Reshaping a nanobody against a flavodoxin-like protein

The surface this nanobody covers combines a helix bearing several glutamates, a neighbouring strand, and loops with a mix of charged and hydrophobic side chains. It belongs to a flavodoxin-like domain-containing protein from Lactobacillaceae. All structures and outcomes here are computed, with each effect judged by comparing predicted interfaces and none measured.

The target sequence is: MDAIRYYSRTGNTEKLANMLGNQLKIEAKSIDTPLTGTVDRLYLGGGIYNLNVDERLKQFARNLDPKQVKEVFLFGTSGSLFTVGKQLTKILDQKHIKVAKDHLYLHGLMPKMGNINQHQQAEIKGFAKETVTE

The starting nanobody, 121 residues long, is: EVQLLESGGGLVQPGGSLRLSCAASGFTFSDYAMSWVRQAPGKGPEWVSGITRNRGYGYYADSVKGRFTISRDNSKNTLYLQMNSLRAEDTAVYYCARKASFGSSGYYDYRGQGTLVTVSS

Modelled complex:
Amino acid sequence: MDAIRYYSRTGNTEKLANMLGNQLKIEAKSIDTPLTGTVDRLYLGGGIYNLNVDERLKQFARNLDPKQVKEVFLFGTSGSLFTVGKQLTKILDQKHIKVAKDHLYLHGLMPKMGNINQHQQAEIKGFAKETVTE
Amino acid sequence: EVQLLESGGGLVQPGGSLRLSCAASGFTFSDYAMSWVRQAPGKGPEWVSGITRNRGYGYYADSVKGRFTISRDNSKNTLYLQMNSLRAEDTAVYYCARKASFGSSGYYDYRGQGTLVTVSS
Repeated sequence: MDAIRYYSRTGNTEKLANMLGNQLKIEAKSIDTPLTGTVDRLYLGGGIYNLNVDERLKQFARNLDPKQVKEVFLFGTSGSLFTVGKQLTKILDQKHIKVAKDHLYLHGLMPKMGNINQHQQAEIKGFAKETVTE
Repeated sequence: EVQLLESGGGLVQPGGSLRLSCAASGFTFSDYAMSWVRQAPGKGPEWVSGITRNRGYGYYADSVKGRFTISRDNSKNTLYLQMNSLRAEDTAVYYCARKASFGSSGYYDYRGQGTLVTVSS
């Protein structure tokens, strides 16, 4: 009853989502795939471009049902250091959906530089292990 | 105000051990993942180890795996680094660093003043 949904313009967030899915043993899917049933933990992720979170990802968050989704864990990639968490958290707070304190943001995964290094892989594993219990 | 205060550094011979501590104050310690970062003379910062906020899963740079153990005590607001089998290349100033809440991986919004570890014959 856990789900991963992502929006990925350049493929970098998709790579992260797939690696996270491998650790959590669930298939990562784009935001084009609707959620079904009750979702205890939704891992929701996206990248930053033009200094902003993509409107499609924001609209997906606005359409989440607090009776369906119990808690959201934010993740993402960026060529810059900021903004995904704040914008999505604001939207989710307004819908009274709990946003977990655990988050996973990877820097330096720009289209031309695309590889997740060993430190980042260790962080993905730690994040997955931190979030799946209790 | 956020404060991180490292201690436990010193001079040690190769093969020796040290335990570093980092006292945290001014924030809810259990809400933050933490790391140790070191800087050798004349070199840039090098990530050493990280630990998750609540369950305390530690992870390590390849250069220290098997020799160093990161831990935390959230009831005492303290981060630790047990360093065993020390080598000359471990000589550095060691910093306790707090991972930014909404920042990218490897971004730390606060670090302490550091504690010097010298490994020398």

Numbering runs sequentially along each chain, with no antibody scheme. Each round modifies the parent, meaning the best design so far.

Round 1 changes arginine 55 to phenylalanine and tyrosine 59 to valine in CDR2, the nanobody's second binding loop. Predicted affinity is far lower than the parent's. In the parent, Arg55 lies against target Glu130 and Thr133, while Tyr59 rests on Ala122 and Glu123 of the target helix. The variant cannot be placed reliably. Losing a positive charge near a glutamate could hurt, as could shrinking the tyrosine, but the two effects are not separated.

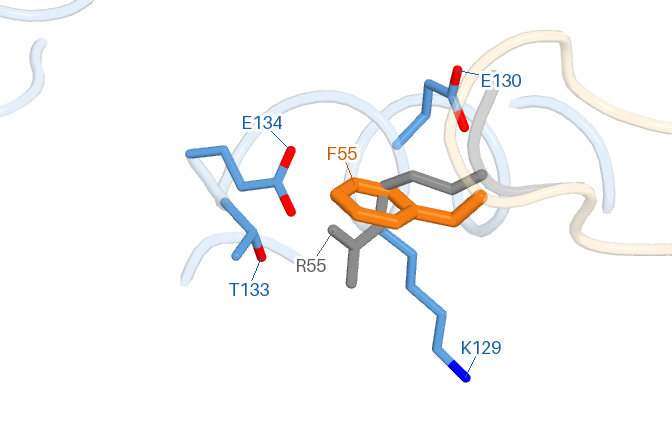
Arginine 55 to phenylalanine, overlaid on the parent's pose near target Glu130 and Thr133, with the old side chain gray, the new one orange and target residues blue. These views use one predicted model apiece and draw its polar contacts as dashes; the discussion ignores those that don't recur across predictions.

Round 2 changes threonine 52 to histidine in CDR2, plus serine 104 to leucine and serine 105 to histidine in CDR3. The prediction flags this as probably much looser than the parent. The binder's Thr52 normally hydrogen bonds to target Glu130, its Ser104 touches target Tyr105 and His107, and its Ser105 bonds to target Glu123 and the backbone of target Tyr105. No dependable complex emerges, perhaps because these close contacts leave little room for three larger side chains.

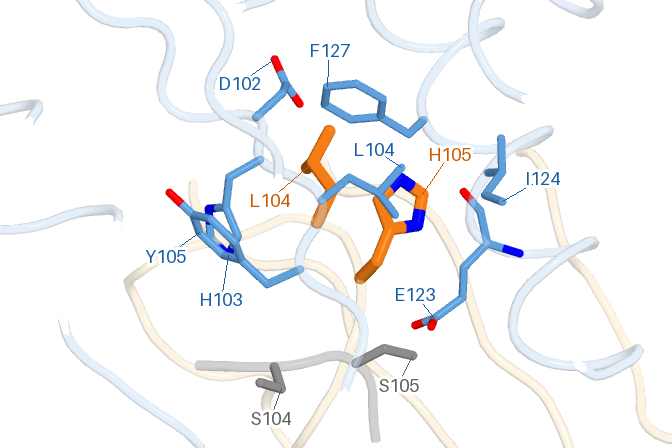
Serine 104 to leucine and serine 105 to histidine, overlaid on the parent's pose near target Tyr105 and Glu123.

Round 3 changes arginine 55 to tyrosine and glycine 103 to proline, a pair computed to reduce affinity sharply. The binder again gives up a charge beside target Glu130. Its Gly103, in CDR3, only grazes target Leu81 and Tyr105, but proline restricts the backbone and might distort the loop. With the variant's position uncertain, neither explanation can be confirmed.

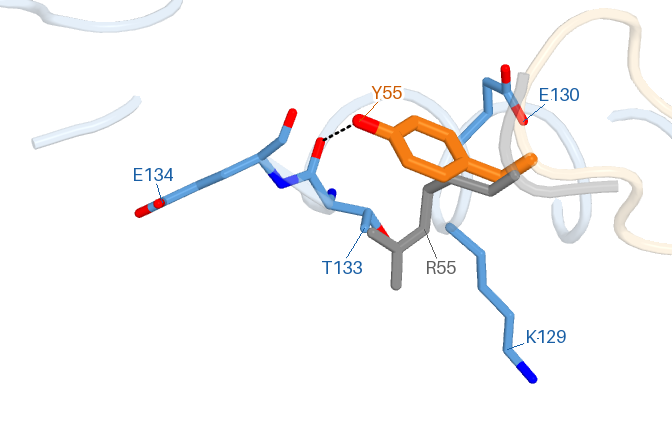
Arginine 55 to tyrosine, with target Lys129, Glu130, Thr133 and Glu134.

Round 4 changes alanine 33 to serine, arginine 53 to phenylalanine and asparagine 54 to arginine. Modelled affinity is similar to the parent's. Position 33, in CDR1, makes no lasting contact either way. In CDR2, Phe53 still touches target Asp102 but cannot keep the salt bridge to it, which the new Arg54 takes over. Moving the charge one position along may compensate for the loss. The parent is retained.

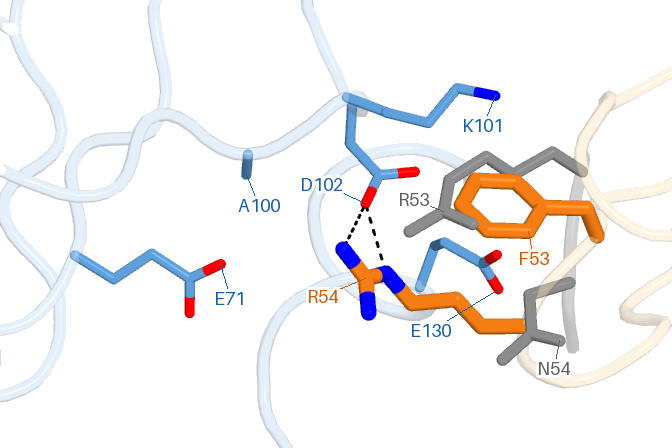
Arginine 53 to phenylalanine and asparagine 54 to arginine, near target Lys101, Asp102 and Glu130.

Round 5 changes threonine 52 to serine, and binding is expected to be much looser. The binder's Thr52 sits against target Gly126 and Glu130 and hydrogen bonds to the latter. Serine keeps the hydroxyl and lacks only a methyl group, yet the variant has no convincing placement. That methyl may fill the space over the helix glycine or hold the hydroxyl in position.

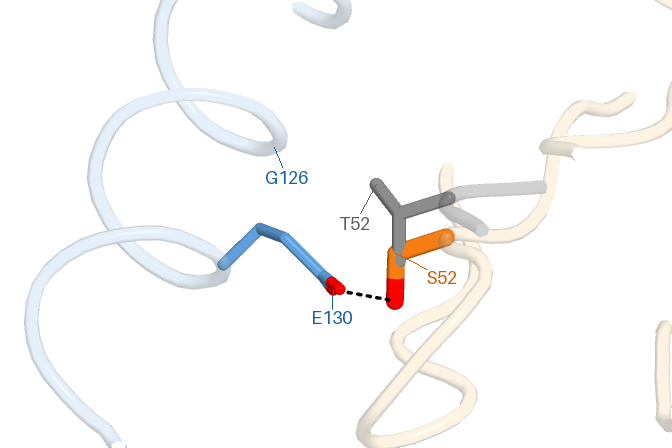
Threonine 52 to serine, with target Gly126 and Glu130.

Round 6 changes arginine 53 to serine, glycine 56 to proline and tyrosine 59 to isoleucine, all in CDR2. The set is predicted to be strongly affinity-reducing. It removes the salt bridge to target Asp102, stiffens a backbone that skims target Glu130, and takes the aromatic ring off target Ala122 and Glu123. Any of these could explain why no clear binding arrangement remains.

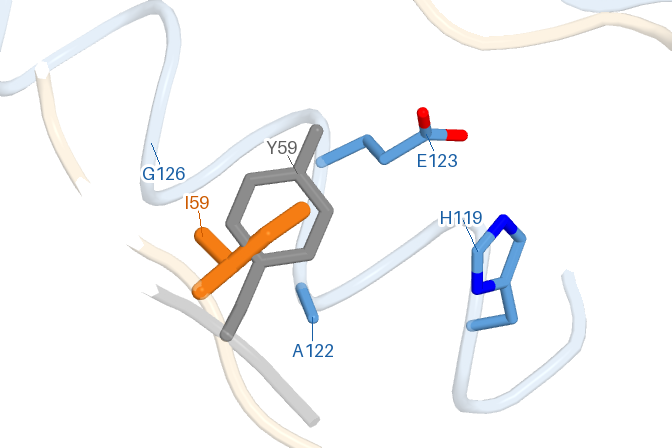
Tyrosine 59 to isoleucine, with target His119, Ala122, Glu123 and Gly126.

Round 7 changes tyrosine 59 to serine alone. Computed affinity falls far below the parent's, and the nanobody's placement becomes uncertain. Serine offers a hydroxyl but is probably too short to cover target Ala122 and Glu123. A need for the broad ring would also fit the results with valine and isoleucine here, although those came with other substitutions.

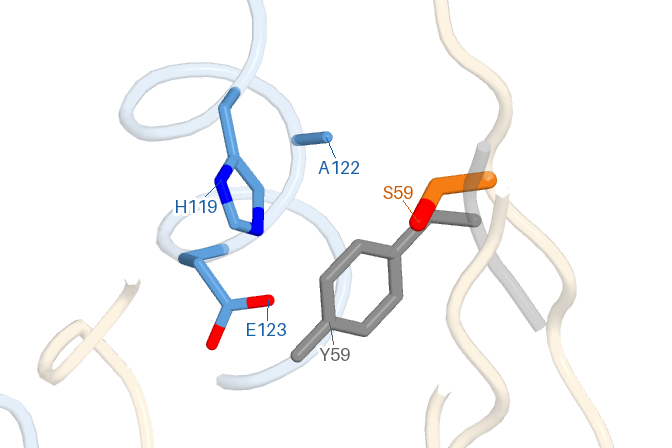
Tyrosine 59 to serine, with target His119, Ala122 and Glu123.

Round 8 changes arginine 55 to threonine, and predicted binding is probably indistinguishable from the parent's. The arginine's contacts with target Glu130 and Thr133 disappear, and the threonine merely brushes target Lys129. New hydrogen bonds from binder Asp62 to target Gln118 and from binder Ser104 to target Gln120 may offset this. Charge loss alone is therefore unlikely to explain rounds 1 and 3. The substitution is not kept.

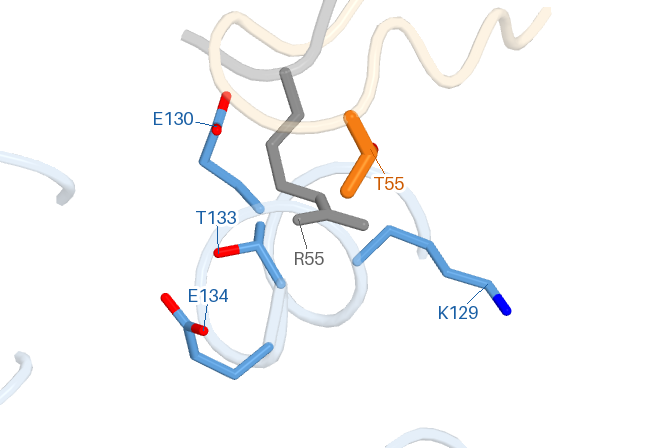
Arginine 55 to threonine, beside target Lys129, Glu130 and Thr133.

Round 9 changes phenylalanine 102 to tryptophan in CDR3, which is modelled as affinity-neutral. The phenylalanine lies on target Gly85 and Lys86. The larger tryptophan settles instead among target Asp102, Leu104, Gly126, Phe127 and Glu130. Meanwhile, binder Asp31 loses its salt bridge to target Lys101, and binder Thr52 its hydrogen bond to target Glu130. Gains and losses may cancel, and the starting design remains the parent.

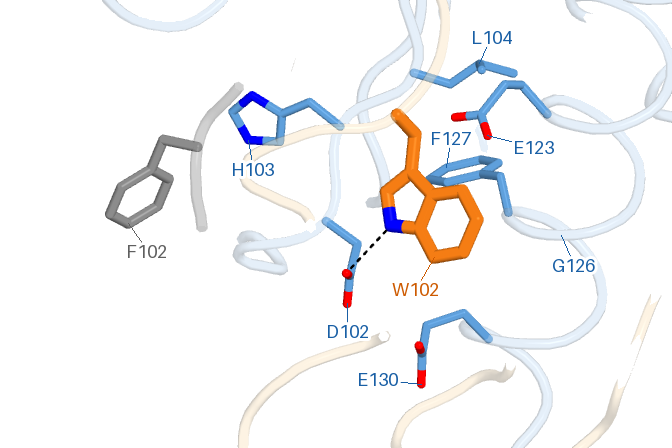
Phenylalanine 102 to tryptophan, with the parent overlaid on the new pose near target Asp102, Leu104 and Phe127.

Round 10 changes serine 101 to tyrosine, and predicted affinity is higher. This CDR3 serine hardly reaches target His103, whereas the tyrosine rests against it and makes a backbone hydrogen bond. Nearby, binder Phe102 and Ser104 gain hydrogen bonds to target Thr83 and Ser80, respectively. The ring plausibly adds contact area and helps seat the loop. This variant becomes the parent.

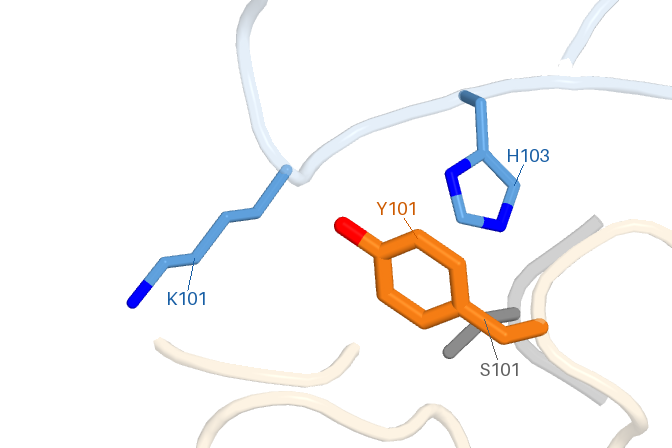
Serine 101 to tyrosine, with target Lys101 and His103.

Round 11 changes phenylalanine 102 to tyrosine, which is expected to bind about as tightly as the new parent. Both residues lie against target Gly85 and Lys86 and make a backbone hydrogen bond to target Thr83. The extra hydroxyl finds no apparent partner, and the parent stays.

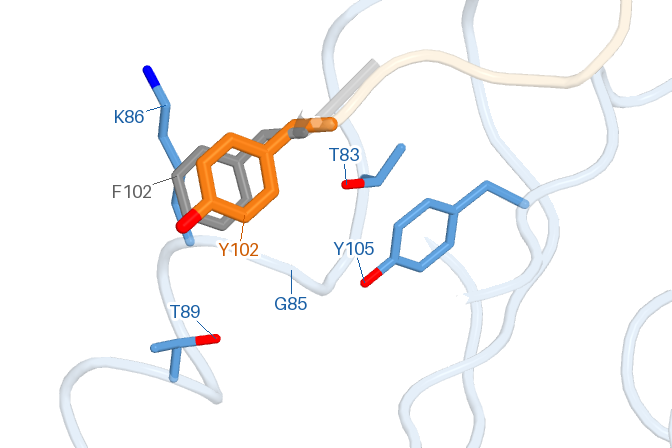
Phenylalanine 102 to tyrosine, near target Thr83, Gly85 and Lys86.

Round 12 combines asparagine 54 to arginine, phenylalanine 102 to tyrosine and serine 105 to threonine. Together they are computed to enhance affinity. The binder's Arg54 adds a hydrogen bond to the backbone of target Glu130. Its Tyr102 moves onto target Asp102, Leu104, Gly126 and Phe127, pairing backbones with target His103 and Tyr105. Its residue 105 leaves the target strand for His119 and Gln120 on the target helix.

Binder Trp47 and Tyr59 also gain hydrogen bonds, to target His119 and Glu123 respectively. A closer fit along the helix may be the benefit, but no single substitution can take the credit. All three carry forward.

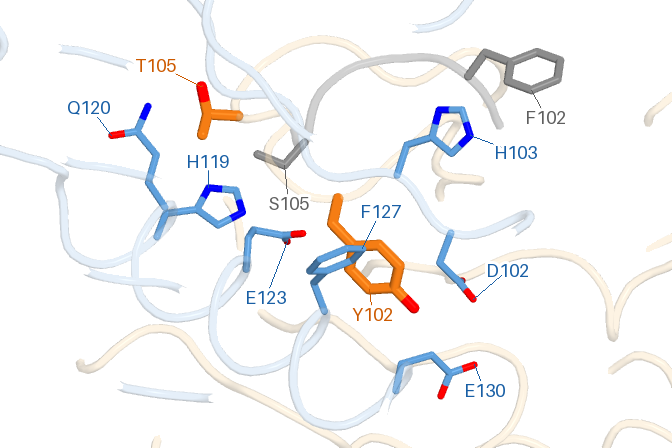
Phenylalanine 102 to tyrosine and serine 105 to threonine, with the parent overlaid on the new pose near target Asp102, His119, Gln120 and Phe127.

Round 13 changes arginine 55 to histidine and tyrosine 101 to tryptophan, leaving modelled affinity about the same. The histidine still touches target Glu130 but loses target Val132 and Glu134. The tryptophan keeps an aromatic surface against target His103 and Tyr105, without the tyrosine's hydrogen bond to target His107. A salt bridge forms between binder Arg53 and target Glu130, while one breaks between binder Asp31 and target Lys101. The trade looks even, and neither substitution is kept.

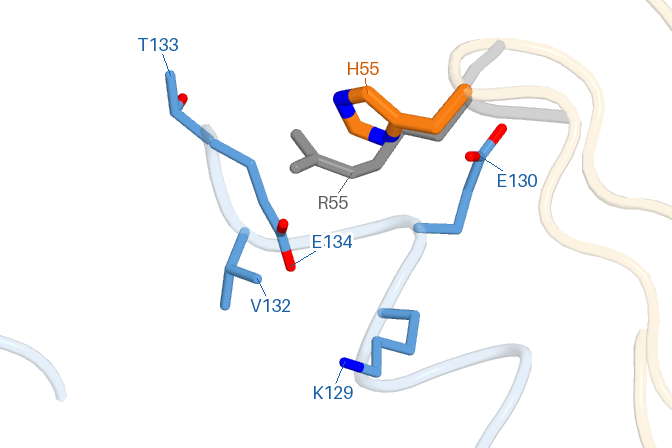
Arginine 55 to histidine, near target Glu130, Val132 and Glu134.

Round 14 changes threonine 52 to asparagine, arginine 54 to lysine and lysine 99 to tryptophan. The prediction points to far looser binding, with no trustworthy pose. The first two alter CDR2 residues that hydrogen bond to target Glu130, and the third replaces a CDR3 salt bridge to target Glu123 with a bulky neutral ring. Round 5 makes position 52 a suspect, though any of the three could contribute.

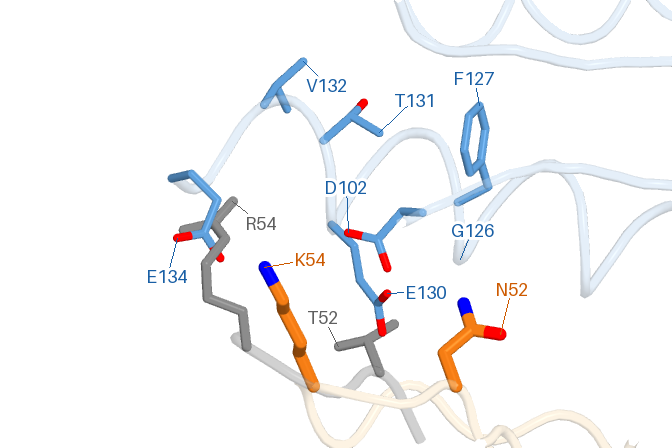
Threonine 52 to asparagine and arginine 54 to lysine, near target Gly126 and Glu130.

Round 15 changes alanine 100 to glycine and glycine 103 to valine, a CDR3 pair predicted to be affinity-enhancing. Binder position 100 has no persistent contact before or after, and position 103 trades a backbone hydrogen bond to target Glu123 for a faint touch on target Tyr105. These contacts do not explain the gain. Between the two positions, however, binder Tyr101 now reaches target Lys101, and binder Tyr102 returns to target Thr83 and Gly85. Relocating the flexible glycine may let the loop present both rings better. Both substitutions are kept.

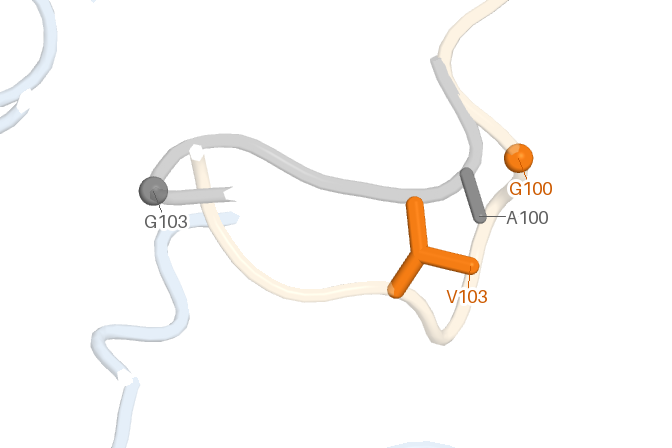
Alanine 100 to glycine and glycine 103 to valine, with the parent overlaid on the new pose.

The best design overall comes from round 15 and is predicted to bind far better than the start. It carries Arg54, Gly100, Tyr101, Tyr102, Val103 and Thr105.

Its sequence is: EVQLLESGGGLVQPGGSLRLSCAASGFTFSDYAMSWVRQAPGKGPEWVSGITRRRGYGYYADSVKGRFTISRDNSKNTLYLQMNSLRAEDTAVYYCARKGYYVSTGYYDYRGQGTLVTVSS

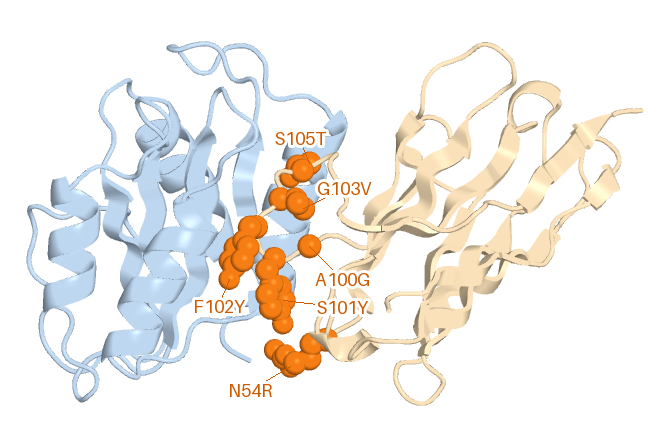
The whole final complex, with the target pale blue, the binder pale orange and side chains that differ from the start as orange spheres.

Along the target helix, the predictions favor a binder with Thr52 against target Gly126 and Glu130, and the ring of Tyr59 over target Ala122 and Glu123. The favored designs also keep positive charges facing target Asp102 and Glu123, supplied by binder Arg53 and Lys99, although neither is tested alone. Binder position 55 is more forgiving, accepting threonine alone or histidine in combination.

In CDR3, the predictions favor an aromatic residue at 101 beside target His103 and accept any of three aromatics at 102. The best design has small hydroxyl-bearing residues at 104 and 105 against the target strand, and glycine at 100 paired with valine at 103. The clearest things to avoid are replacing the binder's Thr52 and shrinking its Tyr59. Prolines at binder positions 56 and 103, phenylalanine or tyrosine at 55, and bulky residues at 99, 104 and 105 also warrant caution, since each appears only in combinations predicted to bind much more weakly.